# Mutating a nanobody against an E. coli hydrolase

The target is an alpha/beta hydrolase from Escherichia coli, possibly a single domain of it: YIRRSVYAYDKWHLQRHRIGVLGFSAGGHIASTFVNQICDFKRSSDSKEQEIFAIPDFVGLIYPVISMKDDVTHPGSRKQLLGDNSTSENIIQYSADLNVTSCFPPVFLLHCCDDDLVSIENSLLMYRGLIEKGVSAEMHLYEKGGHGFSIQWATDLSVGGWIKLFMDWMYSHGFK

The starting binder is a 112-residue nanobody: EVQLVESGGGLVQAGGSLRLSCVASGITLGFNAMAWYRQPPGNERDWVATILGGLTAYADSVKGRFTVSRDNAKNTLYLQMNSLEPEDTATYYCWDYRFKIWGQGTLVTVSS

Co-folded model of the target and the binder:
Amino acid sequence: YIRRSVYAYDKWHLQRHRIGVLGFSAGGHIASTFVNQICDFKRSSDSKEQEIFAIPDFVGLIYPVISMKDDVTHPGSRKQLLGDNSTSENIIQYSADLNVTSCFPPVFLLHCCDDDLVSIENSLLMYRGLIEKGVSAEMHLYEKGGHGFSIQWATDLSVGGWIKLFMDWMYSHGFK
Amino acid sequence: EVQLVESGGGLVQAGGSLRLSCVASGITLGFNAMAWYRQPPGNERDWVATILGGLTAYADSVKGRFTVSRDNAKNTLYLQMNSLEPEDTATYYCWDYRFKIWGQGTLVTVSS
Repeated sequence: YIRRSVYAYDKWHLQRHRIGVLGFSAGGHIASTFVNQICDFKRSSDSKEQEIFAIPDFVGLIYPVISMKDDVTHPGSRKQLLGDNSTSENIIQYSADLNVTSCFPPVFLLHCCDDDLVSIENSLLMYRGLIEKGVSAEMHLYEKGGHGFSIQWATDLSVGGWIKLFMDWMYSHGFK
Repeated sequence: EVQLVESGGGLVQAGGSLRLSCVASGITLGFNAMAWYRQPPGNERDWVATILGGLTAYADSVKGRFTVSRDNAKNTLYLQMNSLEPEDTATYYCWDYRFKIWGQGTLVTVSS
């Protein structure tokens, strides 16, 4: 915070104290990979450079794409990211669960078991990766809700209450 | 085996433009953090710009004049330099934060 306060004084004084990222579907892969890349950048950069990018204070991952592995990935997302160049190294490098470090901020995860577009294994793998690195994570799994339900599509199902759970989780971490 | 090769440097008049290229071989750039640095004659290397996924950041001295970009199909990092000033004269290097490798550099000379 000290170097960020020096370089971003006007920005931080004009904003709330907490900034989070919420990623849905393929946006979940973007969000989690973004955090992994910032964490890797901070570990490998000089002290002057460590303030170039800020880590979000929290991450919400909602029915997220996470893994690039054959039996788990969303094929369209992998093709767009890696093309036909799906080497073992690229699959590992771009599977967000495999690149988590203790630098990762607290995470809220949500997924439905009947999601036939993005397998629930993506959230299970991410949760495992987070816990193994000692990252604070909360995961909510629901029997029904499918994919892409957002706040409007799932109002009558048990998953329909997820926004309140997310807000309660944020309050429990002092975010807001 | 992993190499970064810069090109596109040269002599240019003040106010002119150049586009530098950094071609990677032995790695796929993808979303890895990459940067441009420059070394003015007789000085240390200074940070110019960094690209991380879709995010870009610039040193104050080049903000608004330089643009860093990446073309994954060509495995190439670019630096578009506009409104060049004599103070931009330096050898420009690309840097990969993951593999911690430098290119050989390309000289940019901006004459007044």

The site is mostly helical. The target's Phe34, Phe41 and Phe53 form a greasy patch, Leu81 and Tyr94 form another, and polar residues such as Gln37, Asp40 and Arg43 lie nearby. Numbering is sequential along each chain, not by an antibody scheme. All structures are computed, and every outcome comes from comparing predicted interfaces rather than from measurement.

## F31N + Y97W

This pair is predicted to be harmful. The binder's Phe31 in CDR1 rests on the target's Leu81 and Tyr94, and Tyr97 in CDR3 on the target's Phe41, Ser45 and Glu49. With one ring removed and the other enlarged, no reliable pose emerges, so the start remains the running best.

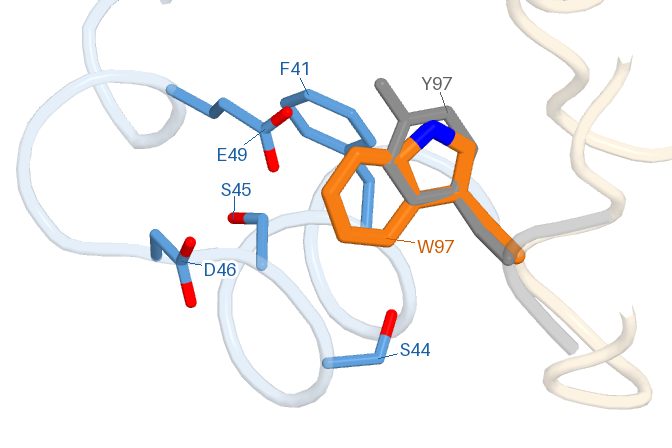
Y97W overlaid on the earlier pose near target Phe41 and Glu49, with the old side chain gray, the new orange and target residues blue. Only one of the repeated predictions is pictured each time, with dashes for its possible hydrogen bonds; the text counts only contacts that most of the models share.

## L52Y + A57L

Predicted affinity falls. Both CDR2 residues originally touch the target's Phe53, with the binder's Leu52 also reaching Gln37 and Ile38. The variant cannot be placed with confidence, perhaps because two larger side chains crowd this patch.

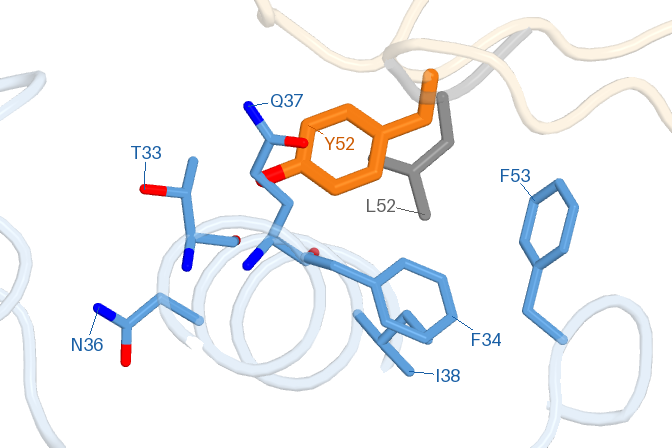
L52Y overlaid on the earlier pose beside target Gln37, Ile38 and Phe53.

## T28L + L55Y

The modelled interaction gets much stronger. The binder's Thr28 only grazes the target's Asn90, whereas Leu28 packs against Leu82 and Tyr94 and hydrogen-bonds to Tyr94 through its backbone. In CDR2, Tyr55 keeps the leucine's contacts with the target's Phe34 and Phe53. Extra hydrophobic burial is a plausible cause, and both mutations carry forward.

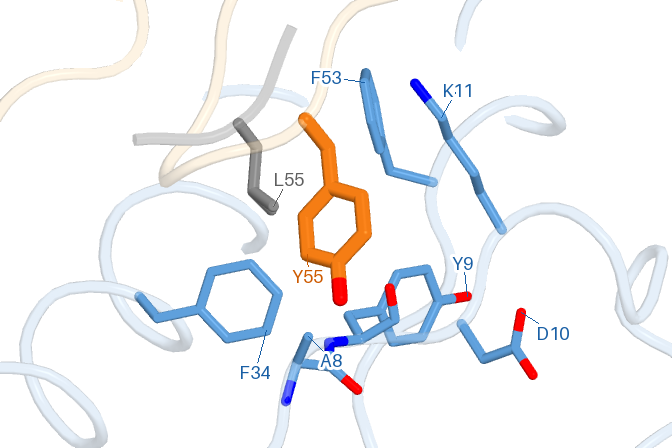
L55Y beside target Tyr9, Phe34 and Phe53.

## F31L + R98H

This variant is far inferior by the score. The binder's Leu31 still reaches the target's Leu81 and Tyr94. In CDR3, however, Arg98 has a salt bridge to the target's Asp40 and hydrogen bonds to Gln93 and Asn99. The shorter, mostly neutral histidine hydrogen-bonds to Asp40 but loses the charge pairing and Asn99, which may explain the drop.

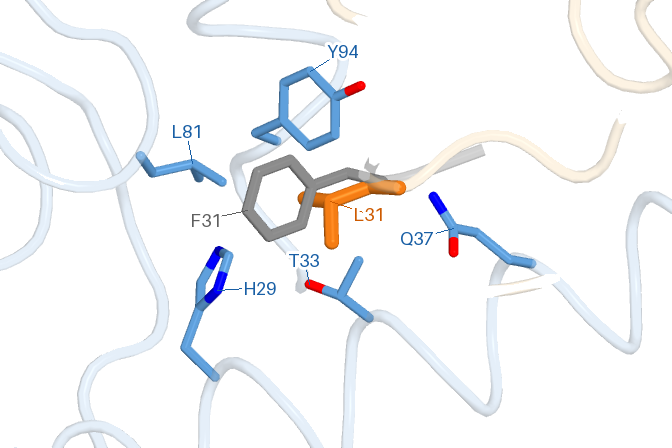
F31L among target Thr33, Leu81 and Tyr94.

## Y97L + R98N

Predicted affinity falls sharply, and no dependable pose remains. In the running best, Tyr97 lies against the target's Asp40, Phe41 and Ser44. Leucine lacks that broad ring, and asparagine cannot replace Arg98's salt bridge, so CDR3 probably loses both supports.

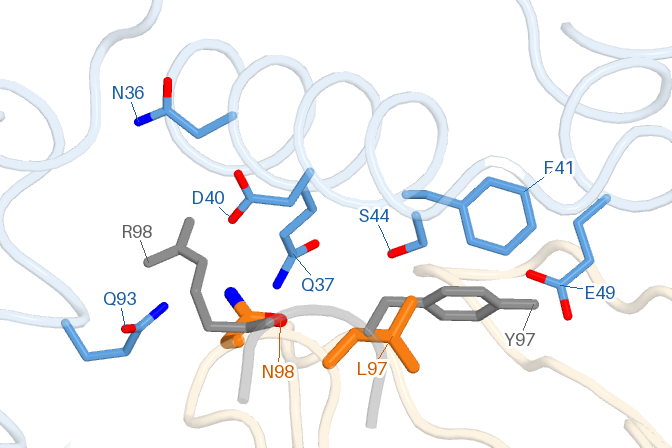
Y97L and R98N near target Asp40, Phe41 and Gln93.

## L28V + L52W

These mutations are predicted to be very harmful, leaving the binder's placement uncertain. Valine shortens the side chain that reaches the target's Leu82 and Tyr94. Tryptophan may be too bulky where the binder's Leu52 nestles among the target's Phe34, Phe41 and Phe53.

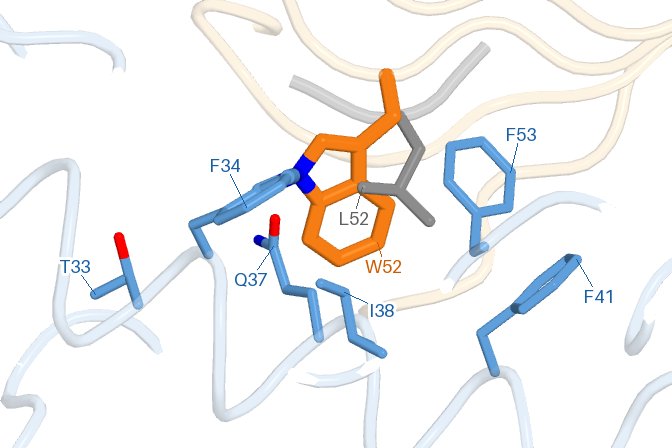
L52W among target Phe34, Phe41 and Phe53.

## G53Y + K100Y

The modelled interaction gets much weaker. The binder's Tyr53 gains contacts with the target's Ile30, Thr33 and Phe34, but Gly53's backbone hydrogen bond to the target's Gln37 disappears, as does Phe31's. In CDR3, Tyr100 replaces a like-charge encounter with the target's Arg43 by a hydrogen bond. The lost backbone bonds may outweigh these gains.

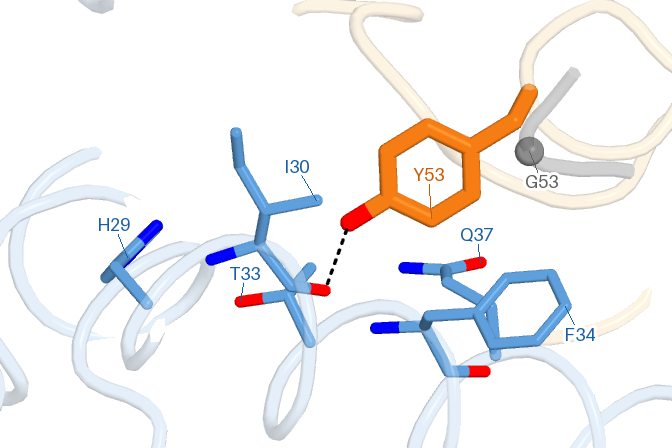
G53Y beside target Ile30, Thr33, Phe34 and Gln37.

## A57E + Y97D

Predicted affinity drops steeply, with no trustworthy pose. The binder's Ala57 touches the target's hydrophobic Ile52 and Phe53, poor company for glutamate. Aspartate at binder position 97 gives up the ring and may be repelled by the target's Asp40.

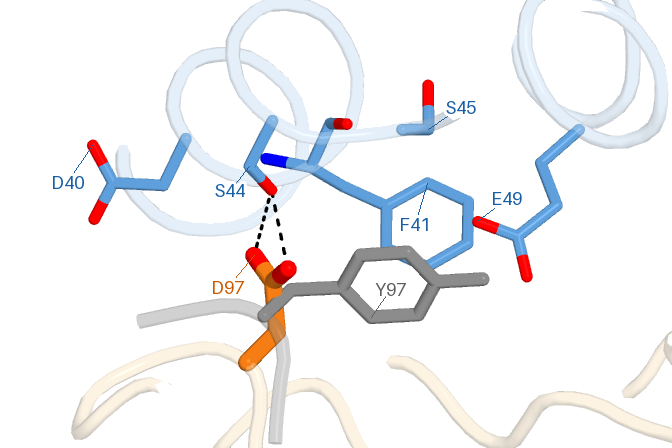
Y97D near target Asp40, Phe41 and Glu49.

## T50I + L52I

This CDR2 pair is predicted to be helpful. The binder's Ile50 touches the target's Phe41 and Phe53 as threonine did, but without a polar hydroxyl. Its Ile52 keeps leucine's partners except the target's Ile38. With contacts so similar, a better hydrophobic fit is only an inference. This becomes the running best.

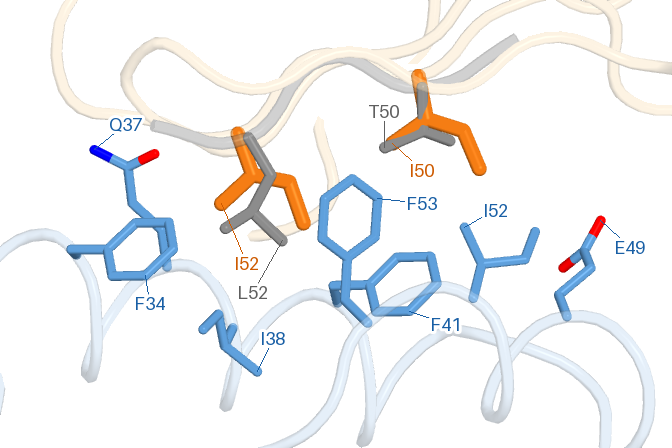
T50I and L52I against target Phe34, Phe41 and Phe53.

## A33P + Y55L

The variant is inferior by the score. In CDR1, Pro33 extends alanine's contact with the target's Gln37 to Asp40 and Phe41. The binder's Leu55 keeps the target's Phe34 but trades Tyr9 for Phe53. Losing tyrosine's reach may matter, as may proline's rigid backbone.

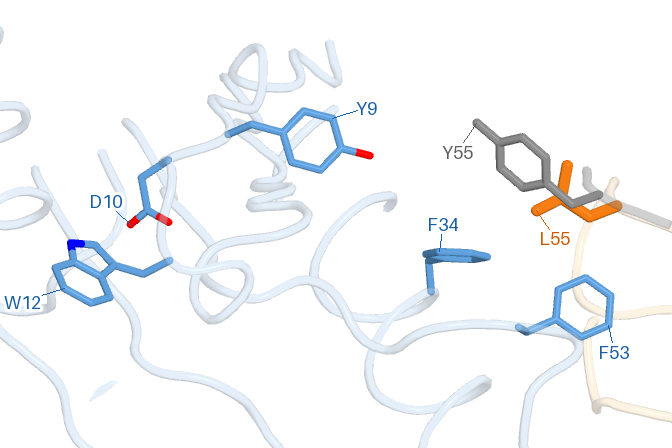
Y55L near target Tyr9, Phe34 and Phe53.

## N32H + K100E

Predicted affinity rises. In CDR1, Asn32 hydrogen-bonds to the target's Gln93, while His32 instead bonds to and packs against Tyr94. The binder's Lys100 sits near the target's equally positive Arg43, whereas Glu100 forms a salt bridge with it and a hydrogen bond to Ser44. Turning repulsion into attraction probably contributes, although neither mutation is tested alone. Both are kept.

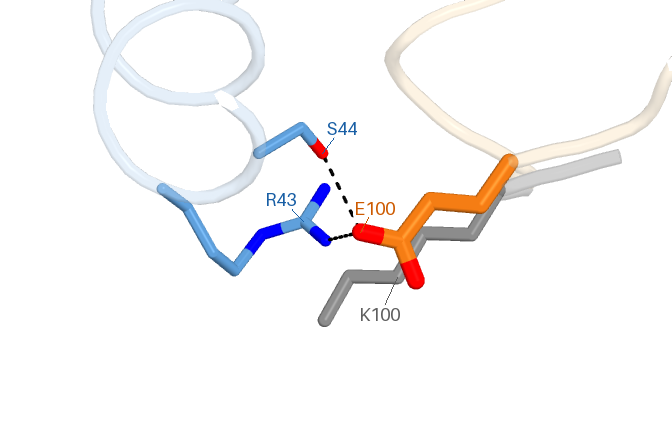
K100E beside target Arg43 and Ser44.

## I52L + Y55M

The modelled interaction gets weaker. The binder's Leu52 regains the target's Ile38. Met55 touches the target's Phe34 and Phe53, but loses tyrosine's packing against Tyr9 and Lys11 and its hydrogen bond to the Tyr9 backbone. Again, the ring and hydroxyl seem useful.

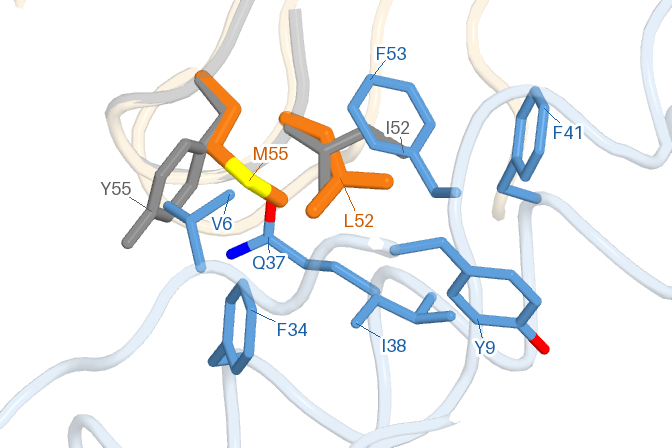
I52L and Y55M near target Tyr9, Phe34, Ile38 and Phe53.

## I52L + R98Y

This combination is predicted to be strongly harmful and yields no convincing pose. Leucine at binder position 52 has docked in earlier designs, so suspicion falls on Tyr98, which cannot supply arginine's salt bridge to the target's Asp40.

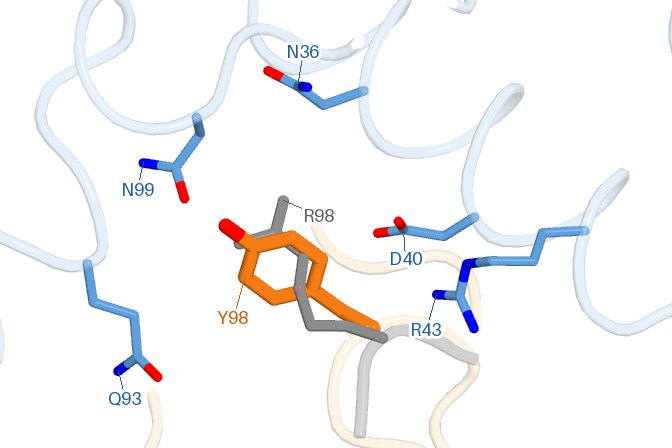
R98Y overlaid on the earlier pose near target Asp40, Arg43 and Asn99.

## I50Y + I52T

By the score this variant is far inferior, and its docking is unresolved. Both binder isoleucines lie against the target's Phe41 and Phe53. Tyrosine may overfill one spot, while the smaller, polar threonine may leave the other poorly covered.

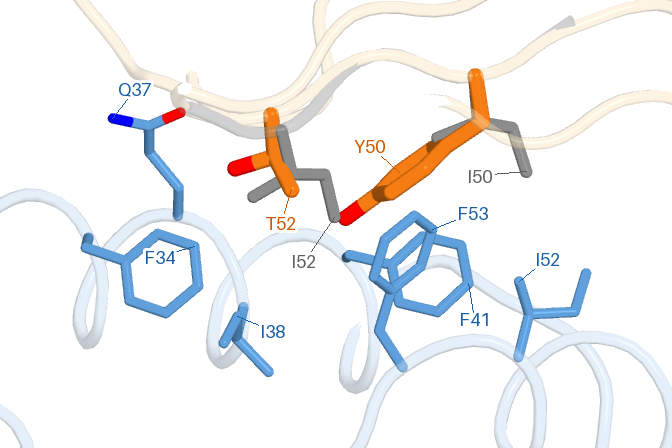
I50Y and I52T overlaid on the earlier pose near target Phe34, Phe41 and Phe53.

## G53P + F99T

Predicted affinity falls. The binder's Pro53 touches the target's Gln37 but, lacking a backbone NH, does not keep glycine's hydrogen bond. In CDR3, Phe99 leans on the target's Gln93, whereas threonine finds no lasting partner. Either loss could be responsible.

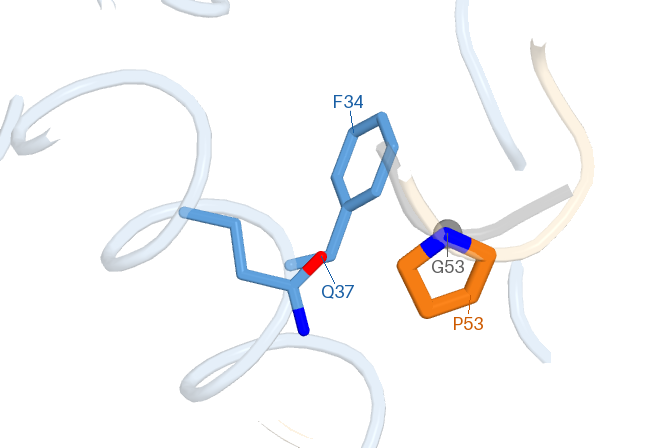
G53P beside target Phe34 and Gln37.

## F31W + G53Y

The modelled interaction weakens greatly. The binder's Phe31 fits among the target's His29, Thr33, Leu81, Leu82 and Tyr94, but tryptophan packs only against Leu81. The binder's Tyr53 reaches the target's Ile30 and Phe34. Both positions lose their backbone bonds to the target's Gln37, suggesting that the added bulk displaces the loops.

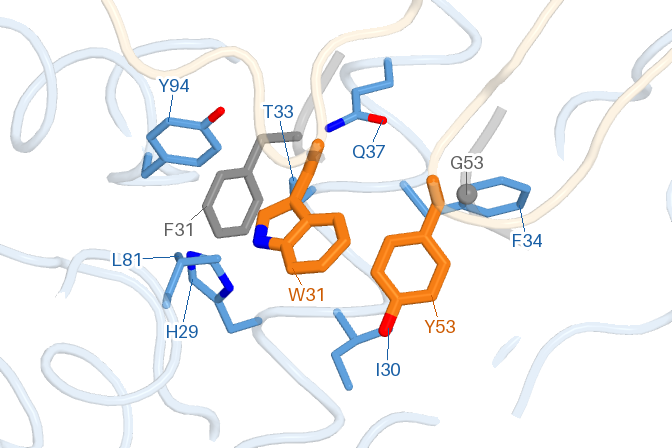
F31W and G53Y near target Ile30, Gln37, Leu81 and Tyr94.

## What this target wants

The best design carries T28L + N32H + T50I + L52I + L55Y + K100E and is predicted, with a confident interface, to bind far more strongly than the start: EVQLVESGGGLVQAGGSLRLSCVASGILLGFHAMAWYRQPPGNERDWVAIIIGGYTAYADSVKGRFTVSRDNAKNTLYLQMNSLEPEDTATYYCWDYRFEIWGQGTLVTVSS

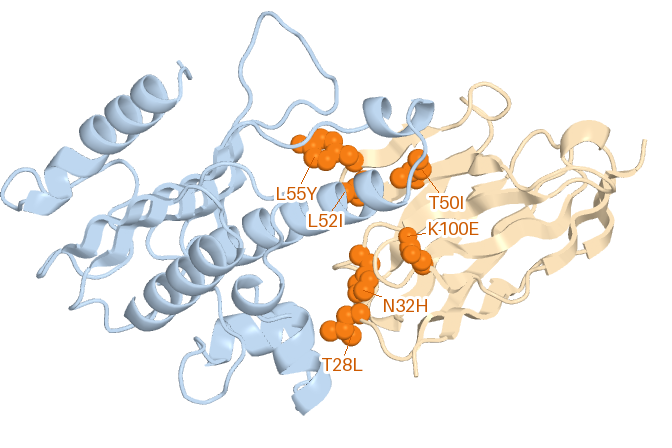
The final complex, target pale blue and binder pale orange, with changed side chains as orange spheres.

Because mutations come in pairs, individual preferences are inferences. In CDR1, the predictions favor Leu28, Phe31 and His32 around the target's Tyr94. In CDR2, they favor medium-sized hydrophobic residues, here isoleucines, at 50 and 52 against the target's phenylalanines. They also favor Gly53 for its backbone bond to the target's Gln37, Tyr55 reaching the target's Tyr9, and a small Ala57. In CDR3, they favor Tyr97 against the target's Phe41 and complementary charges: Arg98 for the target's Asp40 and Glu100 for its Arg43.

The predictions argue against large rings at binder positions 50, 52 and 53, acids at 57 and 97, and replacing Phe31, Tyr97 or Arg98. Added contacts look unhelpful when they come at the cost of the backbone bonds to the target's Gln37.